The starting design is a 64-residue minibinder that lays its strands against a bacterial Cu-Zn superoxide dismutase. All structures and binding outcomes here are computed, and none comes from an experiment.

Target sequence: MRDITPATNFIHTLMQSPPDASAWIAGGNNFPSISGLARFYATEYEGTLVEVEVFGLPNVAAPGSSNFYGMHIHENGVCVSPFTSAGAHYSRTPAKHPNHSGDMPPLLGNQGYAWMAFYDKRFTIPEIIGKSLIIHRMPDNFTTQPAGDSGERIACGVIK

Starting binder sequence: MKLIDLEFIYDGEMAAAYLEDDDGNLIPQAFPAYDDDGEFDEDTLIFYKINGKIKVKKLKEFLK

Predicted complex (target, then binder):
Amino acid sequence: MRDITPATNFIHTLMQSPPDASAWIAGGNNFPSISGLARFYATEYEGTLVEVEVFGLPNVAAPGSSNFYGMHIHENGVCVSPFTSAGAHYSRTPAKHPNHSGDMPPLLGNQGYAWMAFYDKRFTIPEIIGKSLIIHRMPDNFTTQPAGDSGERIACGVIK
Amino acid sequence: MKLIDLEFIYDGEMAAAYLEDDDGNLIPQAFPAYDDDGEFDEDTLIFYKINGKIKVKKLKEFLK
Repeated sequence: MRDITPATNFIHTLMQSPPDASAWIAGGNNFPSISGLARFYATEYEGTLVEVEVFGLPNVAAPGSSNFYGMHIHENGVCVSPFTSAGAHYSRTPAKHPNHSGDMPPLLGNQGYAWMAFYDKRFTIPEIIGKSLIIHRMPDNFTTQPAGDSGERIACGVIK
Repeated sequence: MKLIDLEFIYDGEMAAAYLEDDDGNLIPQAFPAYDDDGEFDEDTLIFYKINGKIKVKKLKEFLK
């Protein structure tokens, strides 16, 4: 267990720096109200700092459950509803579950809004330029192939 | 800011922190809860946003 990243540096990056890549997120035909922005920042360390903000997510009101939405980088930068043309989850090397390079923490919504940031060492920014970020309707269970049973692809953005 | 609940999901690979600000607004955050070896990492950085400002704390700072 290690403290390998300085928190002050990451706050400065998120608040003050332009992103090194971004994706404007738009909902598909069945969820036209979804919009958002993903921002990707190179760091002085091994990993990438990711910030995602999304509006208009469908509400999930099940008691005792969480409002998680699976989120993954897909191999093709093609965002045409229902997003089948985006292809499979991106992975730098042939992946066994659960280790695709493009597998990400899911979004956690609150009344249709989600914001998160995290540090990720599974990909670099050059390797994801030209790919897509896809939000799914259901949680990722991180065990089932090919997408953790995360269900319908409801929003997409090309990483540029 | 206080931690209301911490839920581990996906066999511990992910966690949800349910934070409450001083005005009673809930601020849910999801984050990876593992290090490179797949072990729970209390030094995990939790990023959260309050009134347009981004803040970060280590997970262990909530677990007193």

Binder Ile9, Ala16 and Ala30 gather around target Phe68, while binder Met14, Pro28 and Pro32 cover target Pro105, Pro106 and Leu108. Binder Phe47 sits among target Phe10, Leu14, Leu49, Trp115, Ala117 and Phe118, and binder Leu45, Ile54 and Val56 line the helical stretch near the target's N-terminus. Salt bridges join binder Lys49 to target Glu53 and binder Asp36 to target Lys121.

## Trial 1

Tyr18Phe + Pro32His is predicted to stabilize the complex, and both edits are carried forward. Binder Phe18 rests against target Phe68, where the tyrosine had no lasting contact. Binder His32, on strand 3, keeps the proline's contact with target Pro105, reaches Phe118 and Arg122, and hydrogen-bonds to Asp120. Either the aromatic packing or the new polar bond could account for the gain.

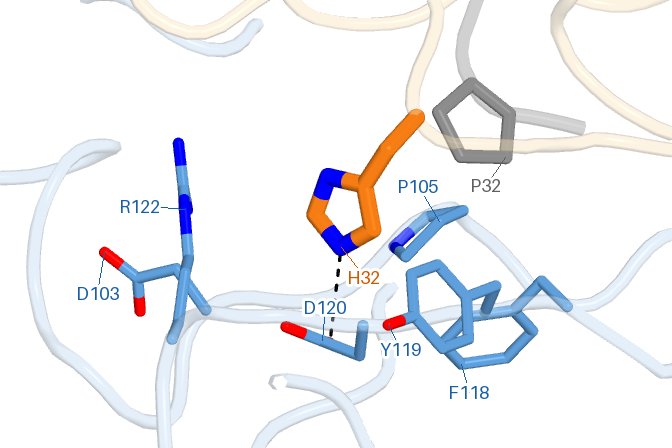
Pro32His near target Pro105, Asp120 and Arg122, with the old side chain gray, the new one orange and target residues blue. Each close-up shows one of several predicted models, with close polar atoms joined by dashes; only those that persist from model to model count as bonds in the text.

## Trial 2

Ala30Ile + Asp36Met is predicted to destabilize the complex greatly, leaving no reliable binding arrangement. Binder Ala30 lies against target Pro106 and Leu108, where a branched side chain may not fit. Methionine also cannot replace the aspartate's salt bridge to target Lys121.

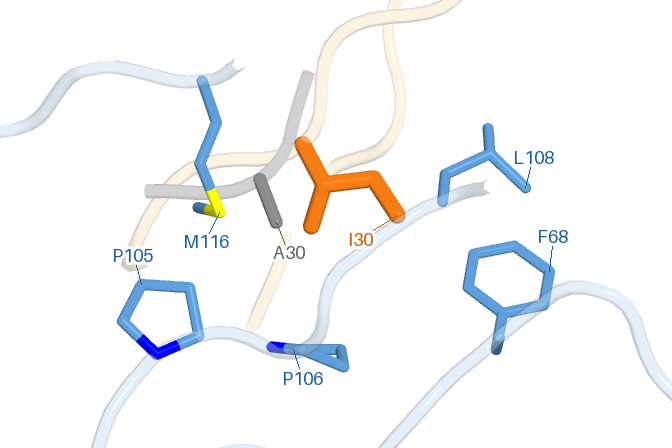
Ala30Ile among target Phe68, Pro106, Leu108 and Met116.

## Trial 3

With Pro28Asp + Asp36Asn, the prediction is a destabilized complex. Binder position 28 trades packing against target Leu108 for a backbone hydrogen bond to Asn110, and the neutral asparagine meets target Lys121 without a salt bridge. The binder shifts, gaining contacts through its His32 but parting its Phe18 from target Phe68.

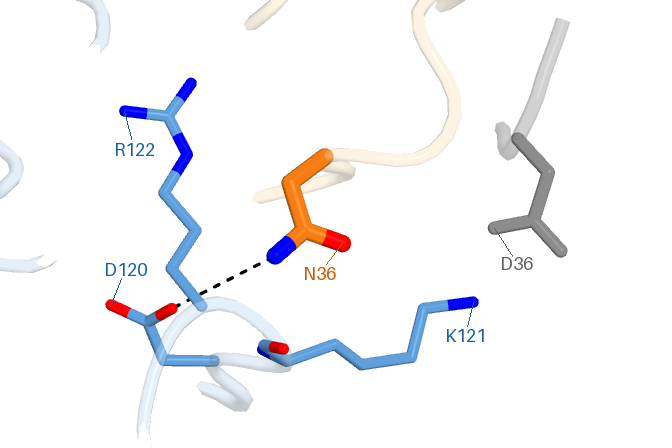
Asp36Asn near target Lys121, with the old binder overlaid on the new pose.

## Trial 4

Tyr34Asp + Lys49Trp is predicted to destabilize the complex severely, and the binder's placement becomes uncertain. Binder Tyr34 has no persistent contact in the best design so far, so suspicion falls on losing binder Lys49, which pairs with target Glu53 and lies along Trp115.

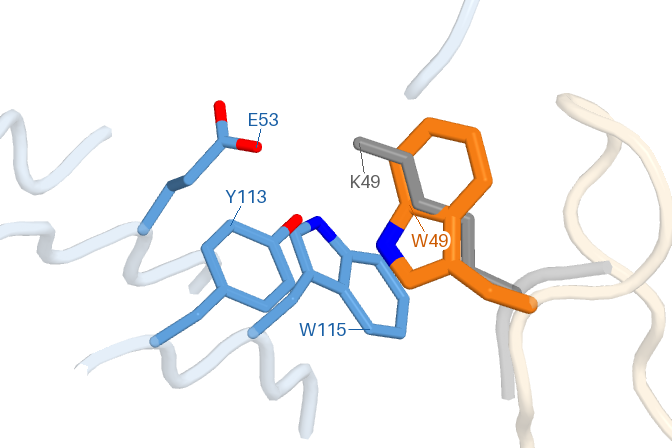
Lys49Trp near target Glu53 and Trp115, with the variant overlaid on the earlier pose.

## Trial 5

Glu13Lys + Met14Tyr is predicted to destabilize the complex. The tyrosine preserves the methionine's packing and adds hydrogen bonds to target Arg122 and the backbone of Pro98 and Asp103. Binder Lys13 bonds to target Asn99, but replaces a salt bridge to Arg122 with a like-charge encounter, and binder Ala30 leaves target Leu108. The added bonds apparently do not compensate.

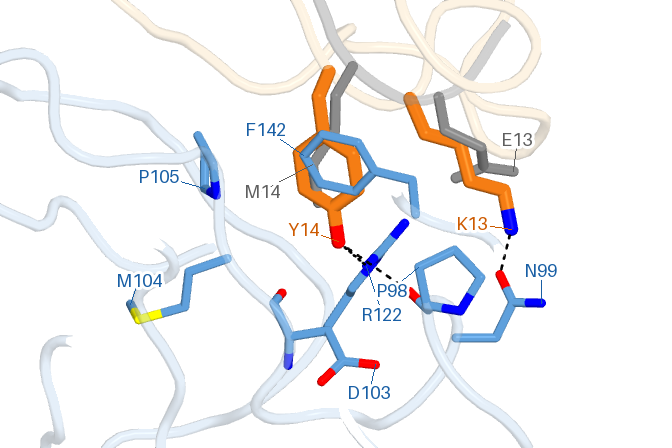
Met14Tyr and Glu13Lys beside target Pro98, Asn99, Asp103 and Arg122.

## Trial 6

For His32Asn + Leu45Asp, a large destabilization is predicted, with no dependable pose. The edits replace the histidine bonded to target Asp120 and put a charge where leucine covered target Phe10. Burying a carboxylate against that ring could be costly, though this trial does not separate the edits.

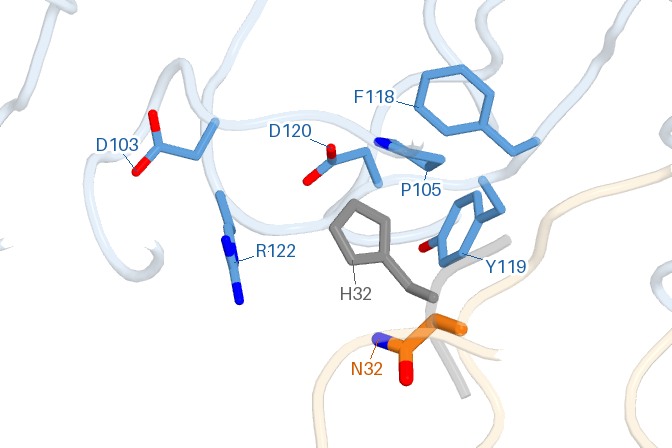
His32Asn near target Pro105, Asp120 and Arg122.

## Trial 7

Tyr10Ala + Leu45Ser leaves predicted stability about the same, and is not kept. Binder Ala10 still touches target Phe142, though no longer Pro98, and binder Ser45 still meets target Phe10. Neither position seems to need its large side chain.

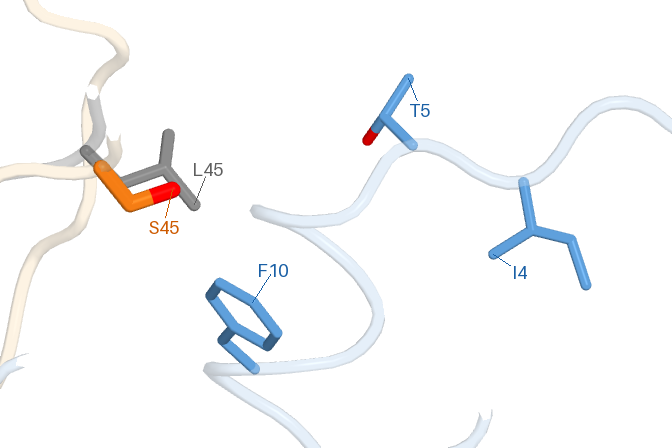
Leu45Ser beside target Ile4, Thr5 and Phe10.

## Trial 8

Ile54Trp + Lys55Leu is predicted to destabilize the complex sharply, and no clear binding mode remains. On strand 5, binder Ile54 nestles among target Ile11, Leu14, Met15 and Trp115, while binder Lys55 only grazes target Ile11. An indole too bulky for the isoleucine's site is the likelier cause.

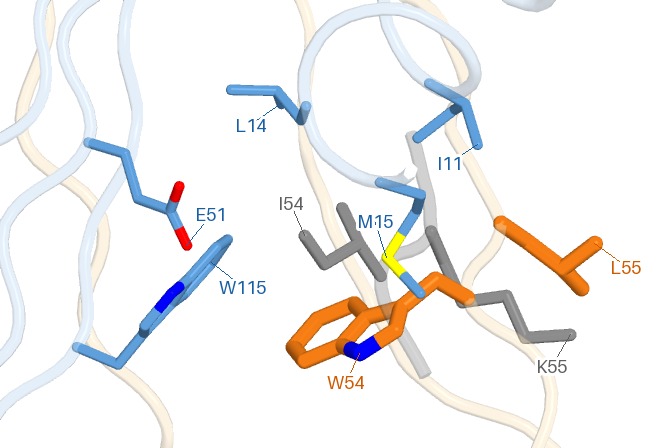
Ile54Trp and Lys55Leu near target Ile11, Leu14, Met15 and Trp115, overlaid on the earlier pose.

## Trial 9

His32Asn + Asp36Glu makes little difference to predicted stability, so the best design so far stands. Binder Asn32 hydrogen-bonds to target Asp120, Arg122 and the Tyr119 backbone, while binder Glu36 only brushes target Lys121. Asparagine can therefore serve at position 32, which points toward Leu45Asp as the trouble in trial 6.

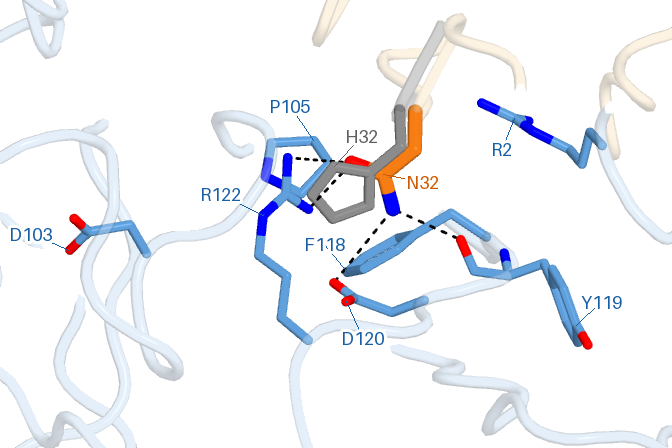
His32Asn beside target Tyr119, Asp120 and Arg122.

## Trial 10

Lys55Arg + Val56Arg is predicted to destabilize the complex greatly, and the binder cannot be placed reliably. Binder Val56 sits against target Ala7 and Ile11, a nonpolar helical surface that probably suits a long, charged side chain poorly. The neighboring edit may also contribute.

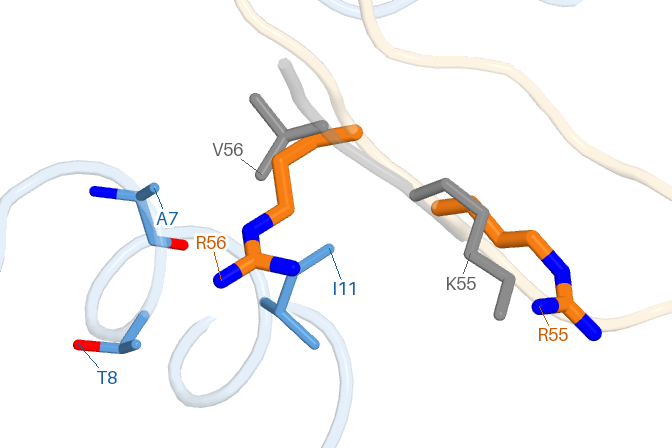
Val56Arg and Lys55Arg near target Ala7, Thr8 and Ile11.

## Trial 11

Tyr10Glu + Val56Ala is predicted to stabilize the complex greatly, and both edits join the best design so far. Binder Glu10 gives up the tyrosine's contacts with target Pro98 and Phe142, and binder Ala56 keeps target Ile11 but loses Ala7. These contacts do not explain the gain, although a smaller residue might let strand 5 settle more easily against the helix.

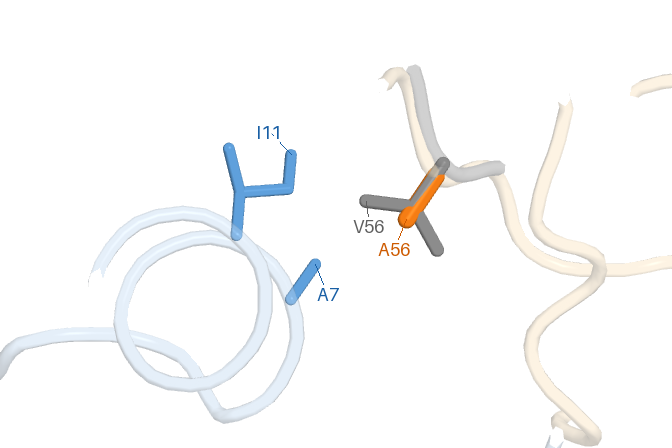
Val56Ala beside target Ala7 and Ile11.

## Trial 12

With Glu13Lys + Glu42Phe, the complex is predicted to be stabilized, and both edits are kept. Binder Lys13 scarcely reaches target Arg122, and binder Phe42 makes no lasting contact. The benefit may be indirect, as binder Asp11 now meets target Phe142 and binder Pro28 meets target Ser66. Unlike in trial 5, binder Glu13 has no salt bridge to lose.

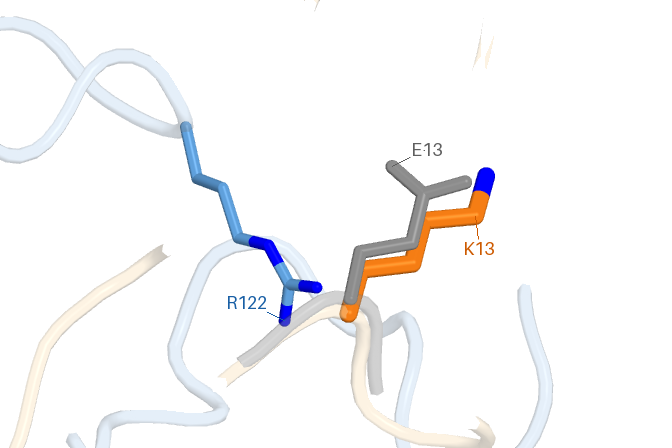
Glu13Lys near target Arg122.

## Trial 13

Phe31Tyr + Lys49Leu is predicted to destabilize the complex severely, leaving the pose unresolved. Binder Phe31 only skims target Pro105 and Phe118. As in trial 4, a hydrophobic residue replaces binder Lys49, strengthening the inference that its salt bridge to target Glu53 matters.

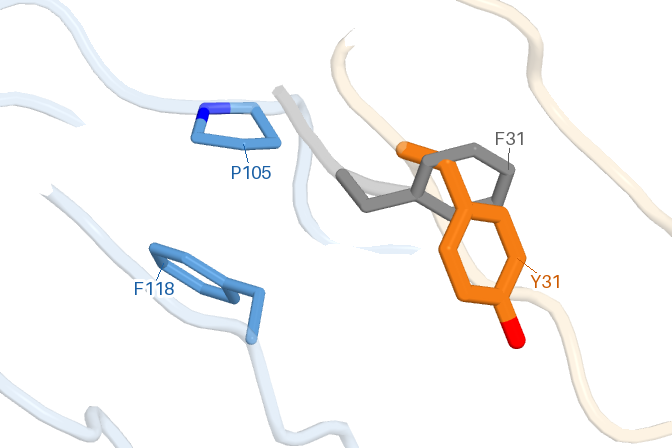
Phe31Tyr near target Pro105 and Phe118, overlaid on the earlier pose.

## Trial 14

Ala30Gln + Phe47Val brings a large predicted destabilization and no trustworthy pose. Valine probably underfills the hydrophobic site that binder Phe47 occupies between the target's helix and strands. Glutamine may meanwhile crowd target Pro106, Leu108 and Met116, echoing the enlargement in trial 2.

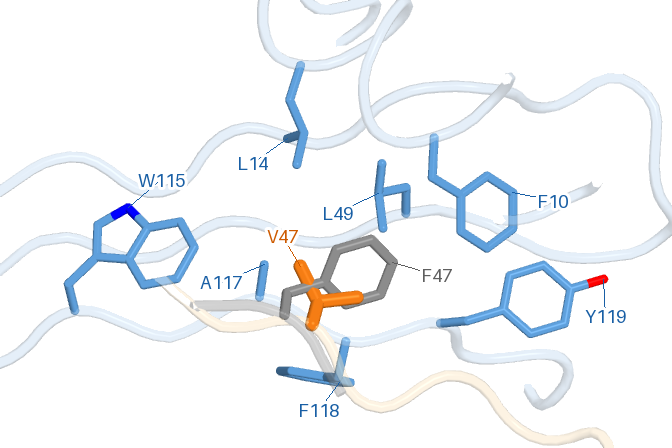
Phe47Val among target Phe10, Leu14, Leu49 and Phe118.

## Trial 15

His32Arg + Phe47Asp is predicted to destabilize the complex greatly, with no settled placement for the binder. Aspartate would bury a charge among target Phe10, Leu14 and Leu49, while arginine would bring bulk and positive charge close to target Arg122. Either could be responsible.

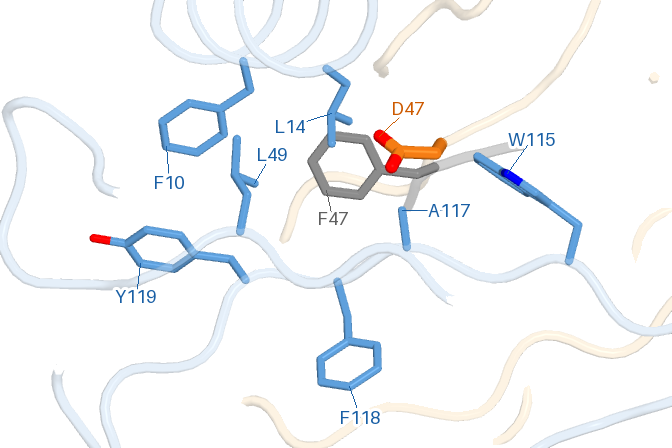
Phe47Asp among target Phe10, Leu14 and Leu49, overlaid on the earlier pose.

## Trial 16

For Gly12Tyr + Lys55Arg, the prediction is a strongly destabilized complex. Binder Tyr12 reaches target Pro98, Phe142 and Thr143, but the glycine's backbone hydrogen bond to target Arg122 disappears. Binder Ile9 also loses target Pro106, and binder Asp11 loses target Phe142 and Thr143. Binder position 55 stays marginal, so a disturbed loop is the likelier explanation.

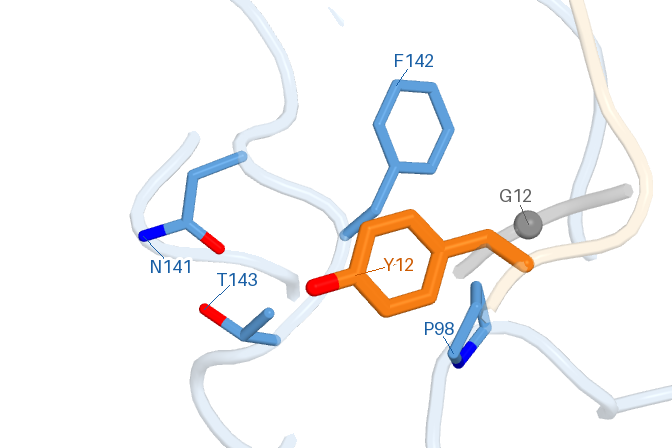
Gly12Tyr beside target Pro98, Phe142 and Thr143.

## Trial 17

Leu26His + Phe47Tyr is predicted to leave stability essentially unchanged, and is not adopted. Binder Tyr47 retains much of the ring's packing and hydrogen-bonds to the backbone of target Phe10, while binder His26 gains a backbone hydrogen bond to target Asn110. Binder Leu45 loses target Phe10, perhaps offsetting these additions.

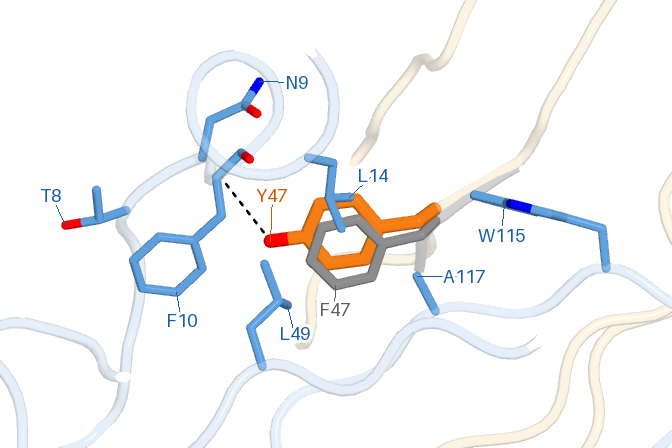
Phe47Tyr among target Phe10, Leu14, Leu49 and Trp115.

## Trial 18

Gly12Ser + Phe47Tyr is predicted to destabilize the complex. Binder Tyr47 again bonds to the backbone of target Phe10, but loses Leu49. Binder Ser12 keeps the backbone bond to target Arg122 and touches Pro98 and Phe142, yet binder Ile9 and Asp11 shed the same contacts as in trial 16. Since the tyrosine is tolerated in trial 17, this loop probably needs glycine.

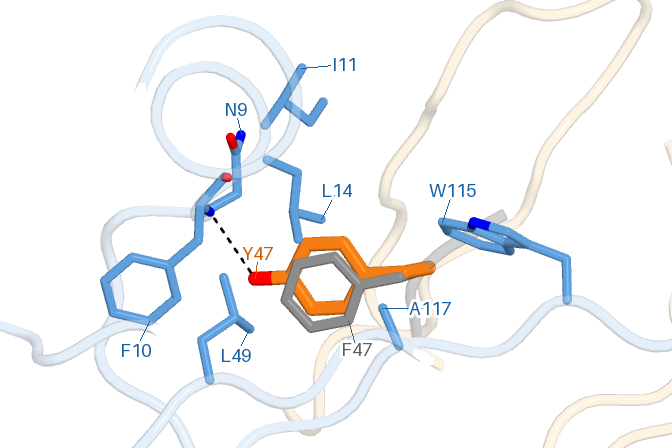
Phe47Tyr beside target Phe10, Leu14, Trp115 and Ala117.

## The best design and what the target favors

The best design overall comes from trial 12. It carries Tyr10Glu + Glu13Lys + Tyr18Phe + Pro32His + Glu42Phe + Val56Ala and is predicted to form a far more stable complex than the start, with a confidently modelled interface.

Final binder sequence: MKLIDLEFIEDGKMAAAFLEDDDGNLIPQAFHAYDDDGEFDFDTLIFYKINGKIKAKKLKEFLK

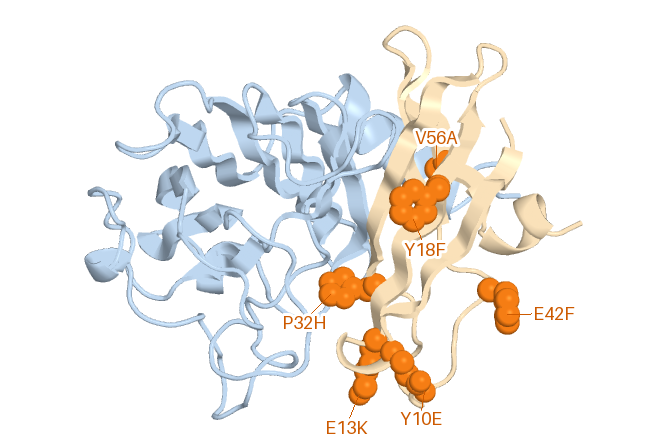
The whole final complex, with the target pale blue, the binder pale orange and side chains that differ from the start as orange spheres.

Because every trial pairs edits, preferences at single positions remain inferences. The predictions favor an aromatic ring at binder position 47, against target Phe10 and Leu14, with a medium-sized hydrophobic residue at binder position 54. They also favor binder Phe18 against target Phe68 and binder Met14 over target Pro105. The favored polar anchors are binder Lys49, paired with target Glu53, and a compact hydrogen-bonding residue, histidine or asparagine, at binder position 32 facing target Asp120.

Elsewhere on the binder, the predictions favor small residues: glycine at 12 and alanine at 30 and 56. They argue against added bulk at those positions or at 54, aspartate at 45 or 47, and hydrophobic replacements at 49. Extra contacts alone do not ensure a predicted gain, particularly when they displace packing that is already in place.